# A minibinder against the GRAM domain-containing protein of Staphylococcus kloosii

The binder covered a surface formed mainly by two loops and the adjoining strands of a GRAM domain-containing protein from Staphylococcus kloosii. One loop presented tyrosine, proline and alanine, the other included a methionine, and the strands contributed a leucine and several lysines. Nothing was measured in the lab: the structures were predicted, and each outcome was judged from the computed interface.

Target sequence: MSQEVLSIYAAMKIYPANNVPGVLTLFGDKVHFEANGALKGTEIRNDFYFSEINNMKMSLSMQPYKISIKDSENELWEFNQVAKKEGQKFVELYNDINGQ

Starting design, 93 residues: HIHVKGYEARFDNISAKFEKVIKKRKGGLLSKKETRKALIPVLSELKRLEDDYDVFLFKYKDALENEPKLHKDAFGLMARYNVLLKRLHAALQ

Modelled complex:
Amino acid sequence: MSQEVLSIYAAMKIYPANNVPGVLTLFGDKVHFEANGALKGTEIRNDFYFSEINNMKMSLSMQPYKISIKDSENELWEFNQVAKKEGQKFVELYNDINGQ
Amino acid sequence: HIHVKGYEARFDNISAKFEKVIKKRKGGLLSKKETRKALIPVLSELKRLEDDYDVFLFKYKDALENEPKLHKDAFGLMARYNVLLKRLHAALQ
Repeated sequence: MSQEVLSIYAAMKIYPANNVPGVLTLFGDKVHFEANGALKGTEIRNDFYFSEINNMKMSLSMQPYKISIKDSENELWEFNQVAKKEGQKFVELYNDINGQ
Repeated sequence: HIHVKGYEARFDNISAKFEKVIKKRKGGLLSKKETRKALIPVLSELKRLEDDYDVFLFKYKDALENEPKLHKDAFGLMARYNVLLKRLHAALQ
């Protein structure tokens, strides 16, 4: 089945201002978020298939780096507490796989 | 001159509101439920500060890389913000 390419720590931002700690995993056809701890298995969007991603980028933020995914419905998904080099590698590998 | 004094002042005000609520909770003047209710607006203010600060960080990315004092002050505020955010989340549980 789909092989894991890379996994990184990230905290999914949900309103009204919670960060859900977990793991972002890059596969060959999707990005997957798996929440850790008490929120594991909750109804949080877990899969972002490449066909449903309009844009994914990393930027400096107050938590110091974030990965943002803009989905096909123009909804923004933010993942905070990303280490700079890990986030750079994650987005770079995503672009390599999906960039055709 | 580019500086973070306005954001520091907003953070200090939010932090003071948090500490006031925590002092009342530790002093027995607020129940756990009343504490959560009092902290929701504090969390909302902190979230707005984060959003505004992220815009600032993007706008002045080059200055942050080239001005050591600005860099130190900006990342110092980020560190303080993340400590308060952790404490706020713990108190909301």

The starting design met the target with its second and third helices. Binder L43, K47 and H89 lay at the target's Y15–A17 loop, binder E50, D51 and D54 paired with target lysines, and several other side chains gathered around target L60 and M62.

## 1. Y53W+H89L

In simulations of the complex, Y53W+H89L was predicted to bind less favorably than the starting design. Binder Y53 on helix 2 had rested against target M62, and H89 on helix 3 had hydrogen-bonded to the backbone of target A17. The variant could not be placed reliably, and neither mutation could be blamed separately.

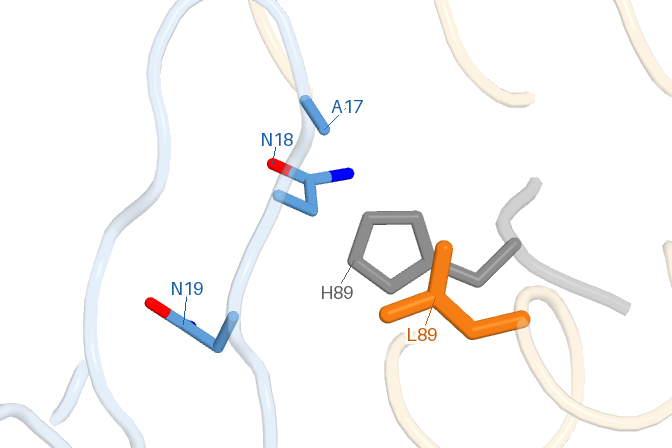
H89L is shown near target A17, N18 and N19, with the old side chain gray, the new one orange and target residues blue. In every panel, a dashed line is a polar contact in that particular model; the text counts only contacts that most of the models share.

## 2. L85S

Carrying L85S, the binder was predicted to be weaker than the starting design. Binder L85 on helix 3 had only grazed target Q63, yet serine left no dependable binding arrangement. So light a contact hardly explained the loss; leucine may also have supported the helix, which serine generally does less well.

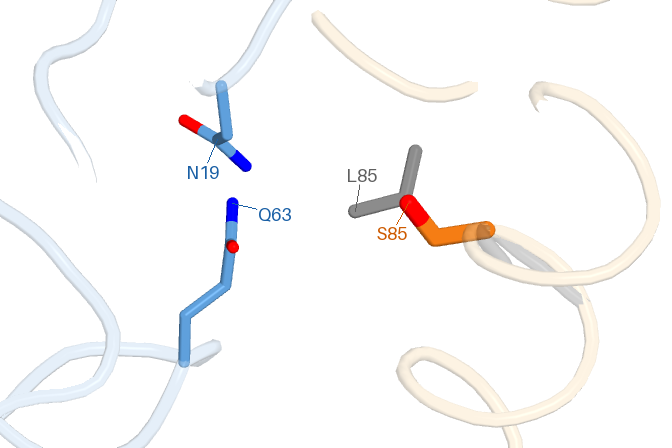
L85S is laid onto the earlier design's pose, beside target N19 and Q63.

## 3. M78V

The prediction for M78V was looser binding than the starting design. Binder M78 had reached from helix 3 to target L60 and M62, whereas the variant's position on the target was uncertain. Valine, shorter and branched near the backbone, probably could not fill the same space.

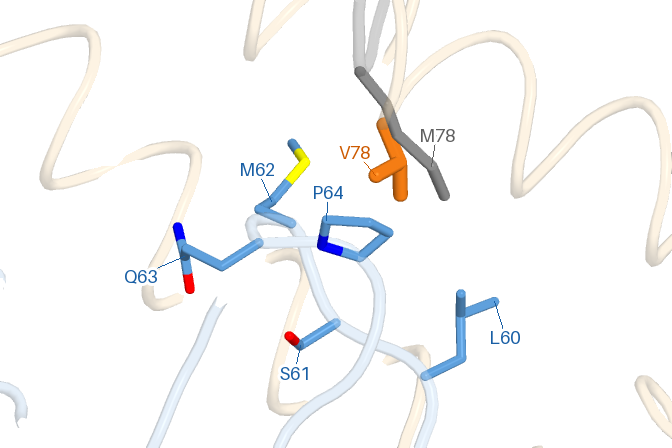
M78V is shown with the target stretch from L60 to P64.

## 4. K47G

Computed against the starting design, K47G was strongly positive for binding and became the best design so far. The lysine on helix 2 had lain against target Y15 and A17, while glycine only brushed target P16 and A17. Binder L77 also lost contact with target M62, and binder Y81 with target Q63. A gain despite lost contacts suggested that lysine had crowded the loop or held an unfavorable charge there.

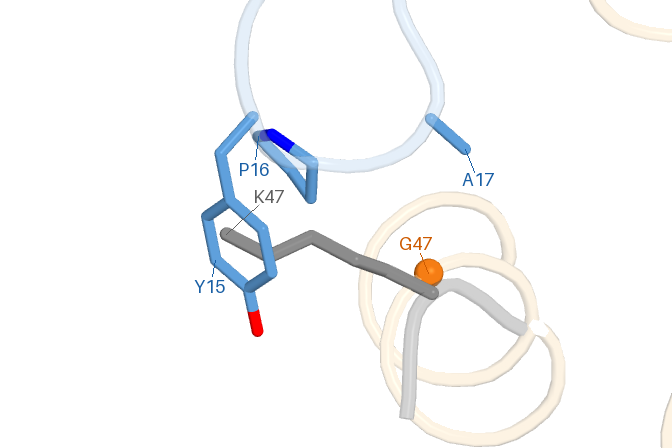
K47G is shown beside target Y15, P16 and A17.

## 5. I40K+K86E

The I40K+K86E variant was predicted to bind less favorably than the best design so far. Neither binder position, 40 on helix 2 or 86 on helix 3, touched the target consistently before or after. The contacts did not explain the result.

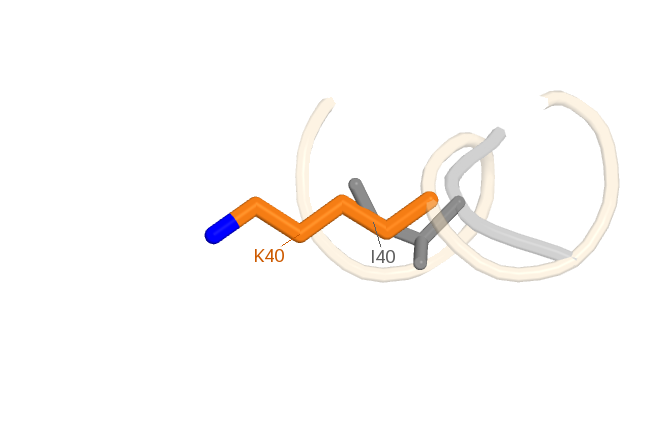
I40K is shown with no target residue close enough to be drawn.

## 6. S44F

With S44F, the binder was expected to be stronger than the best design so far, and the mutation was kept. Serine on helix 2 had scarcely reached target P16, whereas phenylalanine settled against target Y15 and P16. Aromatic rings pair well with tyrosine and proline, so covering this nonpolar patch plausibly produced the gain.

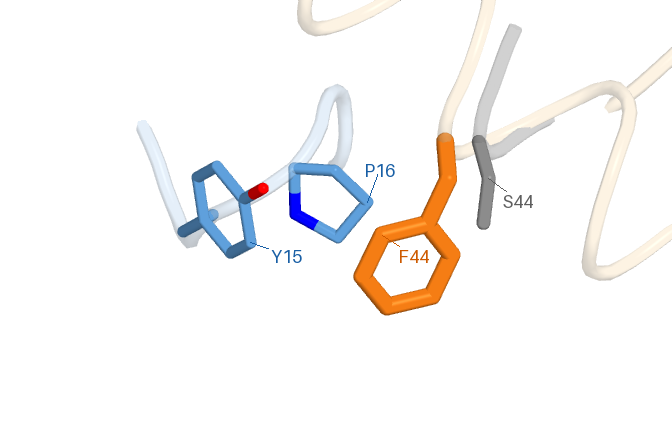
S44F is shown next to target Y15 and P16.

## 7. L57A+K61Q

L57A+K61Q was predicted to bind more tightly than the best design so far, and both helix 2 mutations were carried forward. Binder L57 had touched target L60 and S61; alanine retained only L60. Binder K61 had made no lasting contact, but glutamine lay against target S59 and L60 and hydrogen-bonded to the L60 backbone.

Elsewhere, binder E50 gained a hydrogen bond to target N80, binder Y53 reached target S61, and binder F58 reached target K57, while binder L85 eased away from target Q63. The glutamine's bond was a plausible contributor, although this variant did not separate the mutations.

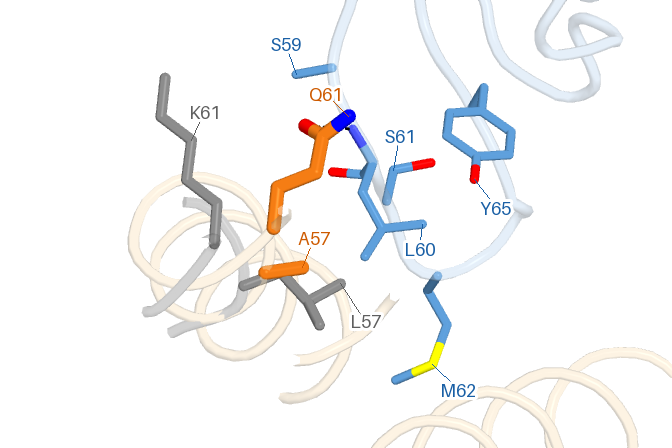
L57A+K61Q is shown with target S59, L60, S61, M62 and Y65.

## 8. L85M

The computed effect of L85M was negative relative to the best design so far. Leucine had lightly touched target A17, N19 and Q63, and methionine kept only the faint A17 contact. Binder E50 also lost its salt bridge to target K13 and its hydrogen bond to target N80. Together with L85S, this suggested that leucine's shape helped seat the helices.

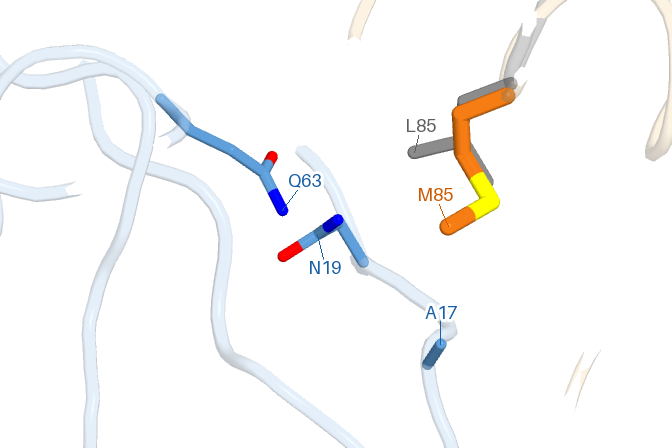
L85M is shown near target A17, N19 and Q63.

## 9. Q61L

In simulations, Q61L was predicted to bind far less favorably than the best design so far. Leucine still touched target L60 but gave up the backbone hydrogen bond and the contact with target S59. Binder Y81 also lost a contact with target Q63. Because leucine is similar in size but lacks an amide, the result pointed to glutamine's hydrogen bonding as the valuable feature.

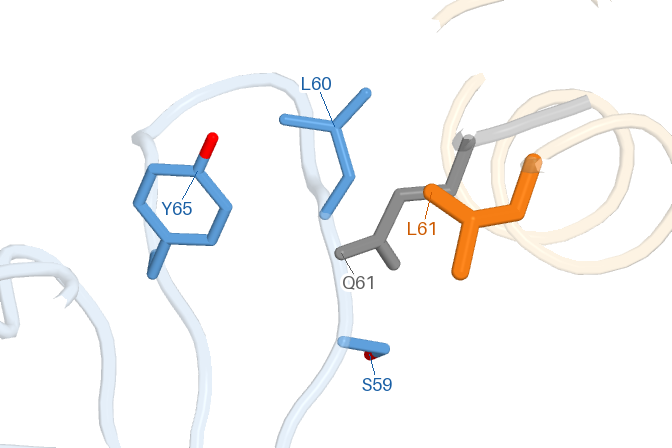
Q61L is shown with target S59, L60 and Y65.

## 10. E50L+D54M

Carrying E50L+D54M, the binder was predicted to be much weaker than the best design so far. On helix 2, E50 had formed a salt bridge with target K13 and hydrogen bonds with target Q63 and N80. Binder D54, though near the like-charged target E78, had paired with target K66 and bonded to the target M62 backbone. No reliable complex emerged for the variant, probably because nonpolar side chains could not sustain this network. Each mutation's share was unknown.

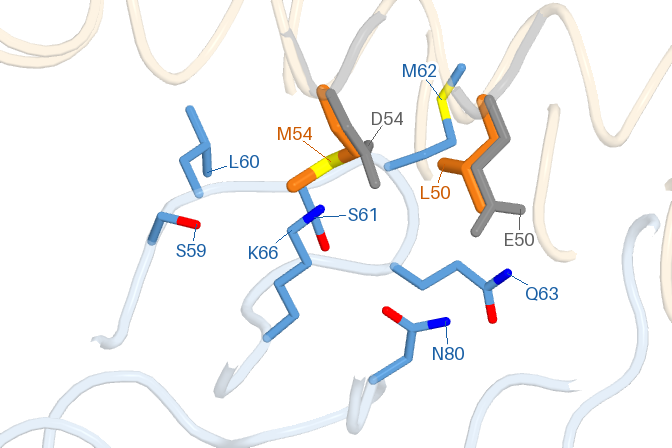
E50L+D54M is laid onto the earlier design's pose, with target S59 through Q63, K66 and N80.

## 11. L43F+N82L

For L43F+N82L, modelling indicated looser binding than the best design so far. At binder position 43 on helix 2, phenylalanine kept leucine's contacts with target P16 and A17 and added N18. On helix 3, N82L exchanged a hydrogen bond to the target M62 backbone for packing against target Q63. Binder F75 reached target Y65, but binder E50 lost its bond to target N80. The added packing apparently did not offset the costs, which could have come from either mutation.

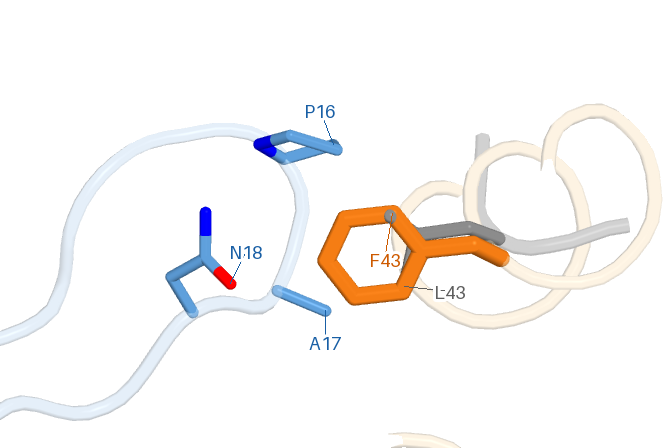
L43F is shown beside target P16, A17 and N18.

## 12. G47I

Computed against the best design so far, G47I was strongly negative for binding. Isoleucine pressed against target P16 and A17, which glycine had only skimmed, and binder E50 lost its hydrogen bond to target N80. With both lysine and isoleucine ranking far below glycine, bulk was a likelier problem than charge: a large side chain may have kept helix 2 from seating closely.

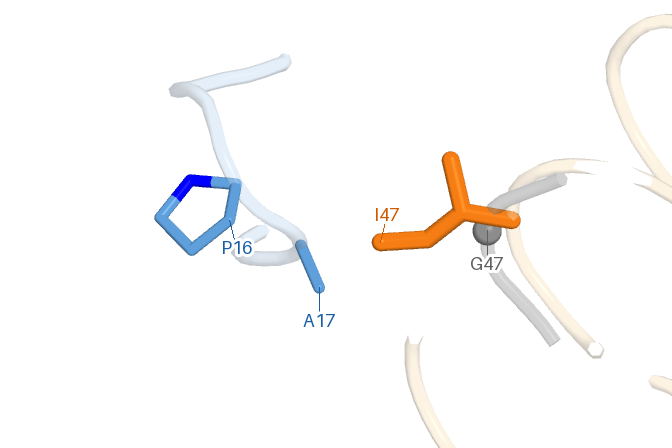
G47I is shown with target P16 and A17.

## 13. L43Q+F58E

In the simulated complex, L43Q+F58E was predicted to bind more favorably than the best design so far, and both mutations were kept. Binder L43 had touched target P16 and A17; glutamine stayed against P16 and hydrogen-bonded to its backbone. Binder F58 had rested on target K57 and S59; glutamate kept the S59 contact and formed a salt bridge with that lysine.

Target K13 traded binder E50 for D54 as a partner, and binder D51 gained contact with target Y15. Both mutations supplied a matching polar group, so either or both could have helped.

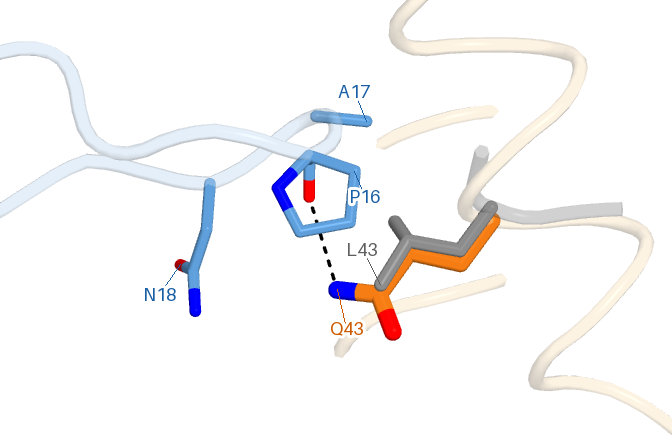
L43Q is shown near target P16, A17 and N18.

## 14. Y53V

With Y53V, predicted binding was about the same as for the best design so far, which kept its tyrosine. Valine held the contact with target M62 but not S61. Binder L77 gained contact with target M62, while binder E50 lost its bond to target N80 and binder Q61 its contact with target S59. The aromatic ring appeared dispensable.

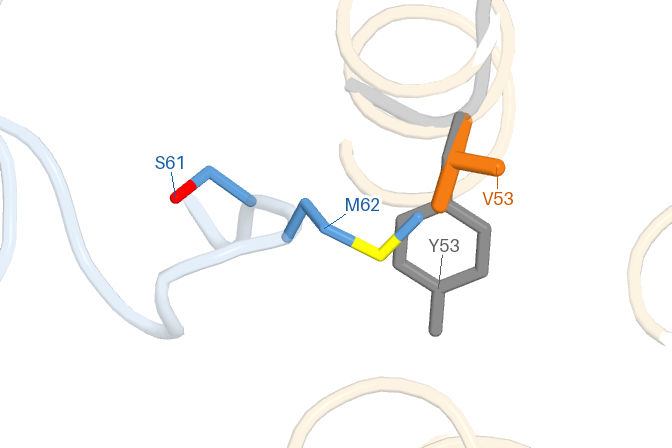
Y53V is shown beside target S61 and M62.

## 15. D51Y+M78D

D51Y+M78D was predicted to bind far more loosely than the best design so far. Binder D51 on helix 2 had paired with target K13 and touched Y15, while tyrosine found no steady partner. Binder M78 had contacted target M62 and P64, and aspartate kept only M62. Among other shifts, binder E50 and N82 stopped packing against target Q63. Removing a salt bridge and placing a charge against a nonpolar patch were both plausible costs, but they were not separated.

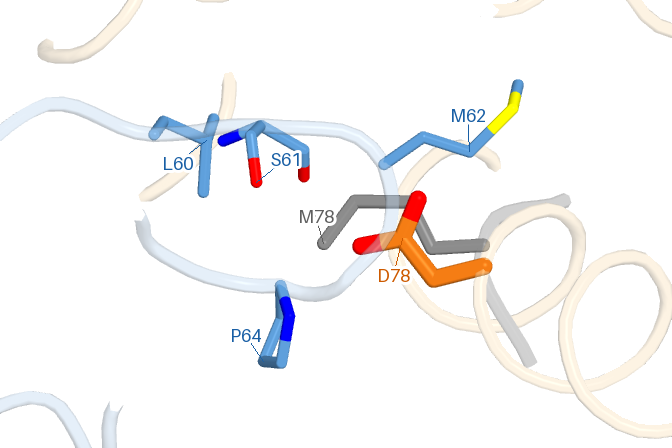
M78D is shown with target L60, S61, M62 and P64.

## 16. D54A+E58T

The computed outcome for D54A+E58T was negative compared with the best design so far. Alanine at binder position 54 still touched target S61 and removed the like charge near target E78, but lost the salt bridges to target K13 and K66 and the bond to the M62 backbone. Threonine at binder position 58 replaced the salt bridge to target K57 with hydrogen bonds to target S59 and the L60 backbone. These apparently did not make up for the pair's lost interactions.

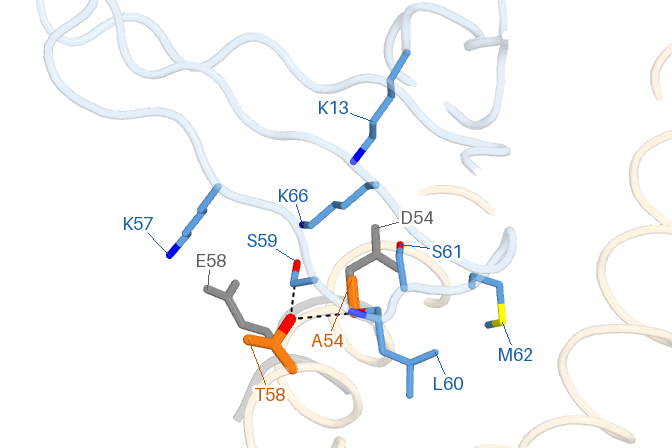
D54A+E58T is shown with target K13, K57, S59 through M62, and K66.

## 17. N82Y

In simulations, N82Y was predicted to bind about as favorably as the best design so far and was not adopted. Asparagine had bonded to the target M62 backbone and touched Q63, whereas tyrosine merely grazed target Q81. Binder D54 also lost its salt bridge to target K13. The asparagine's hydrogen bond therefore seemed not to be essential.

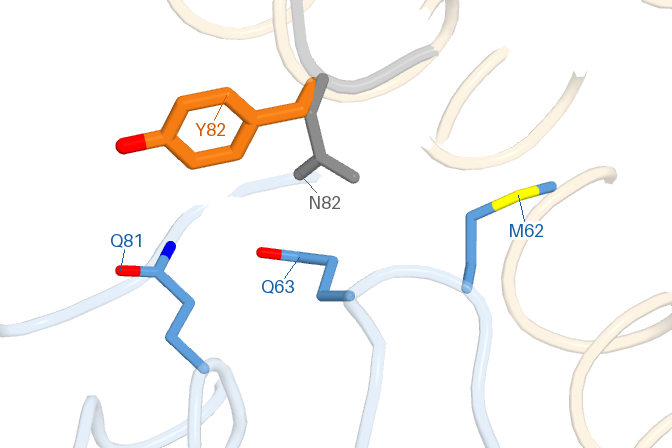
N82Y is shown near target M62, Q63 and Q81.

## 18. Y53F+L64I

Carrying Y53F+L64I, the binder was expected to be on par with the best design so far, and neither helix 2 mutation was kept. Phenylalanine preserved the contacts with target S61 and M62, and isoleucine the contact with target L60, although binder E65 no longer lay against target Y65. These conservative replacements probably offered much the same nonpolar surface.

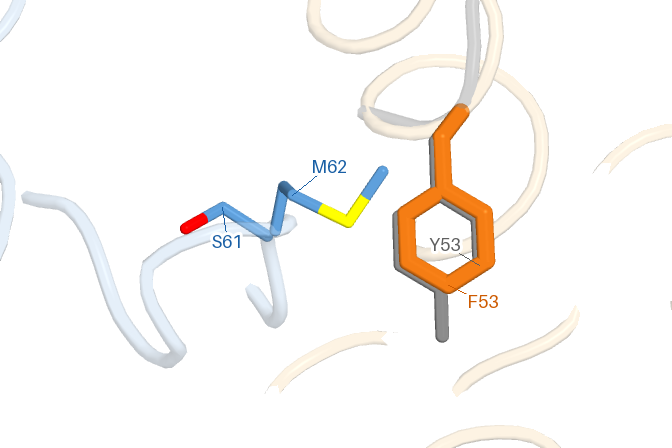
Y53F is shown with target S61 and M62.

## The best design and what the target wants

The best design overall came from variant 13. It carried L43Q+S44F+K47G+L57A+F58E+K61Q, all on helix 2, and its predicted binding ranked far above that of the start, with a confidently modelled interface.

Final sequence: HIHVKGYEARFDNISAKFEKVIKKRKGGLLSKKETRKALIPVQFELGRLEDDYDVFAEKYQDALENEPKLHKDAFGLMARYNVLLKRLHAALQ

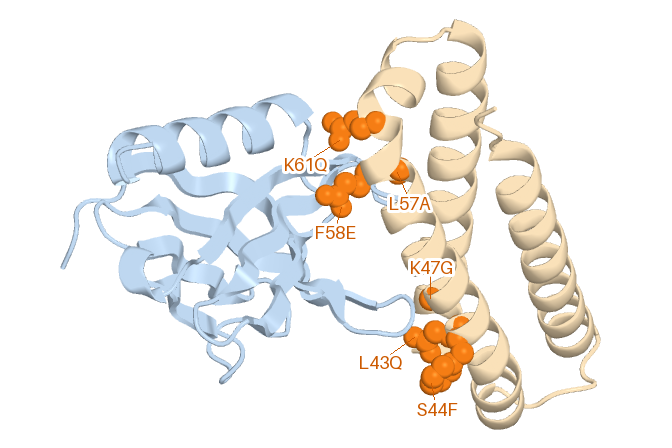
The whole final complex is shown with the target pale blue, the binder pale orange and the side chains that differ from the start as orange spheres.

At the target's Y15–A17 loop, the predictions favored glycine at binder position 47 and an aromatic ring at 44. Along target K57–L60, they favored glutamine at binder position 61, bonded to the target backbone. Binder A57, Q43 and E58 were supported only as members of pairs. Acidic side chains at binder positions 50, 51 and 54 suited the polar patch around target K13, K66 and N80, although that evidence also came from paired mutations. On helix 3, the predictions preferred leucine at 85 and methionine at 78, the latter against target M62 and P64.

Binder positions 53, 64 and 82 tolerated some substitutions without a predicted gain. The predictions argued against bulk at binder position 47, leucine at 61, short side chains at 78, serine or methionine at 85, and stripping away the acids that faced the target's lysines.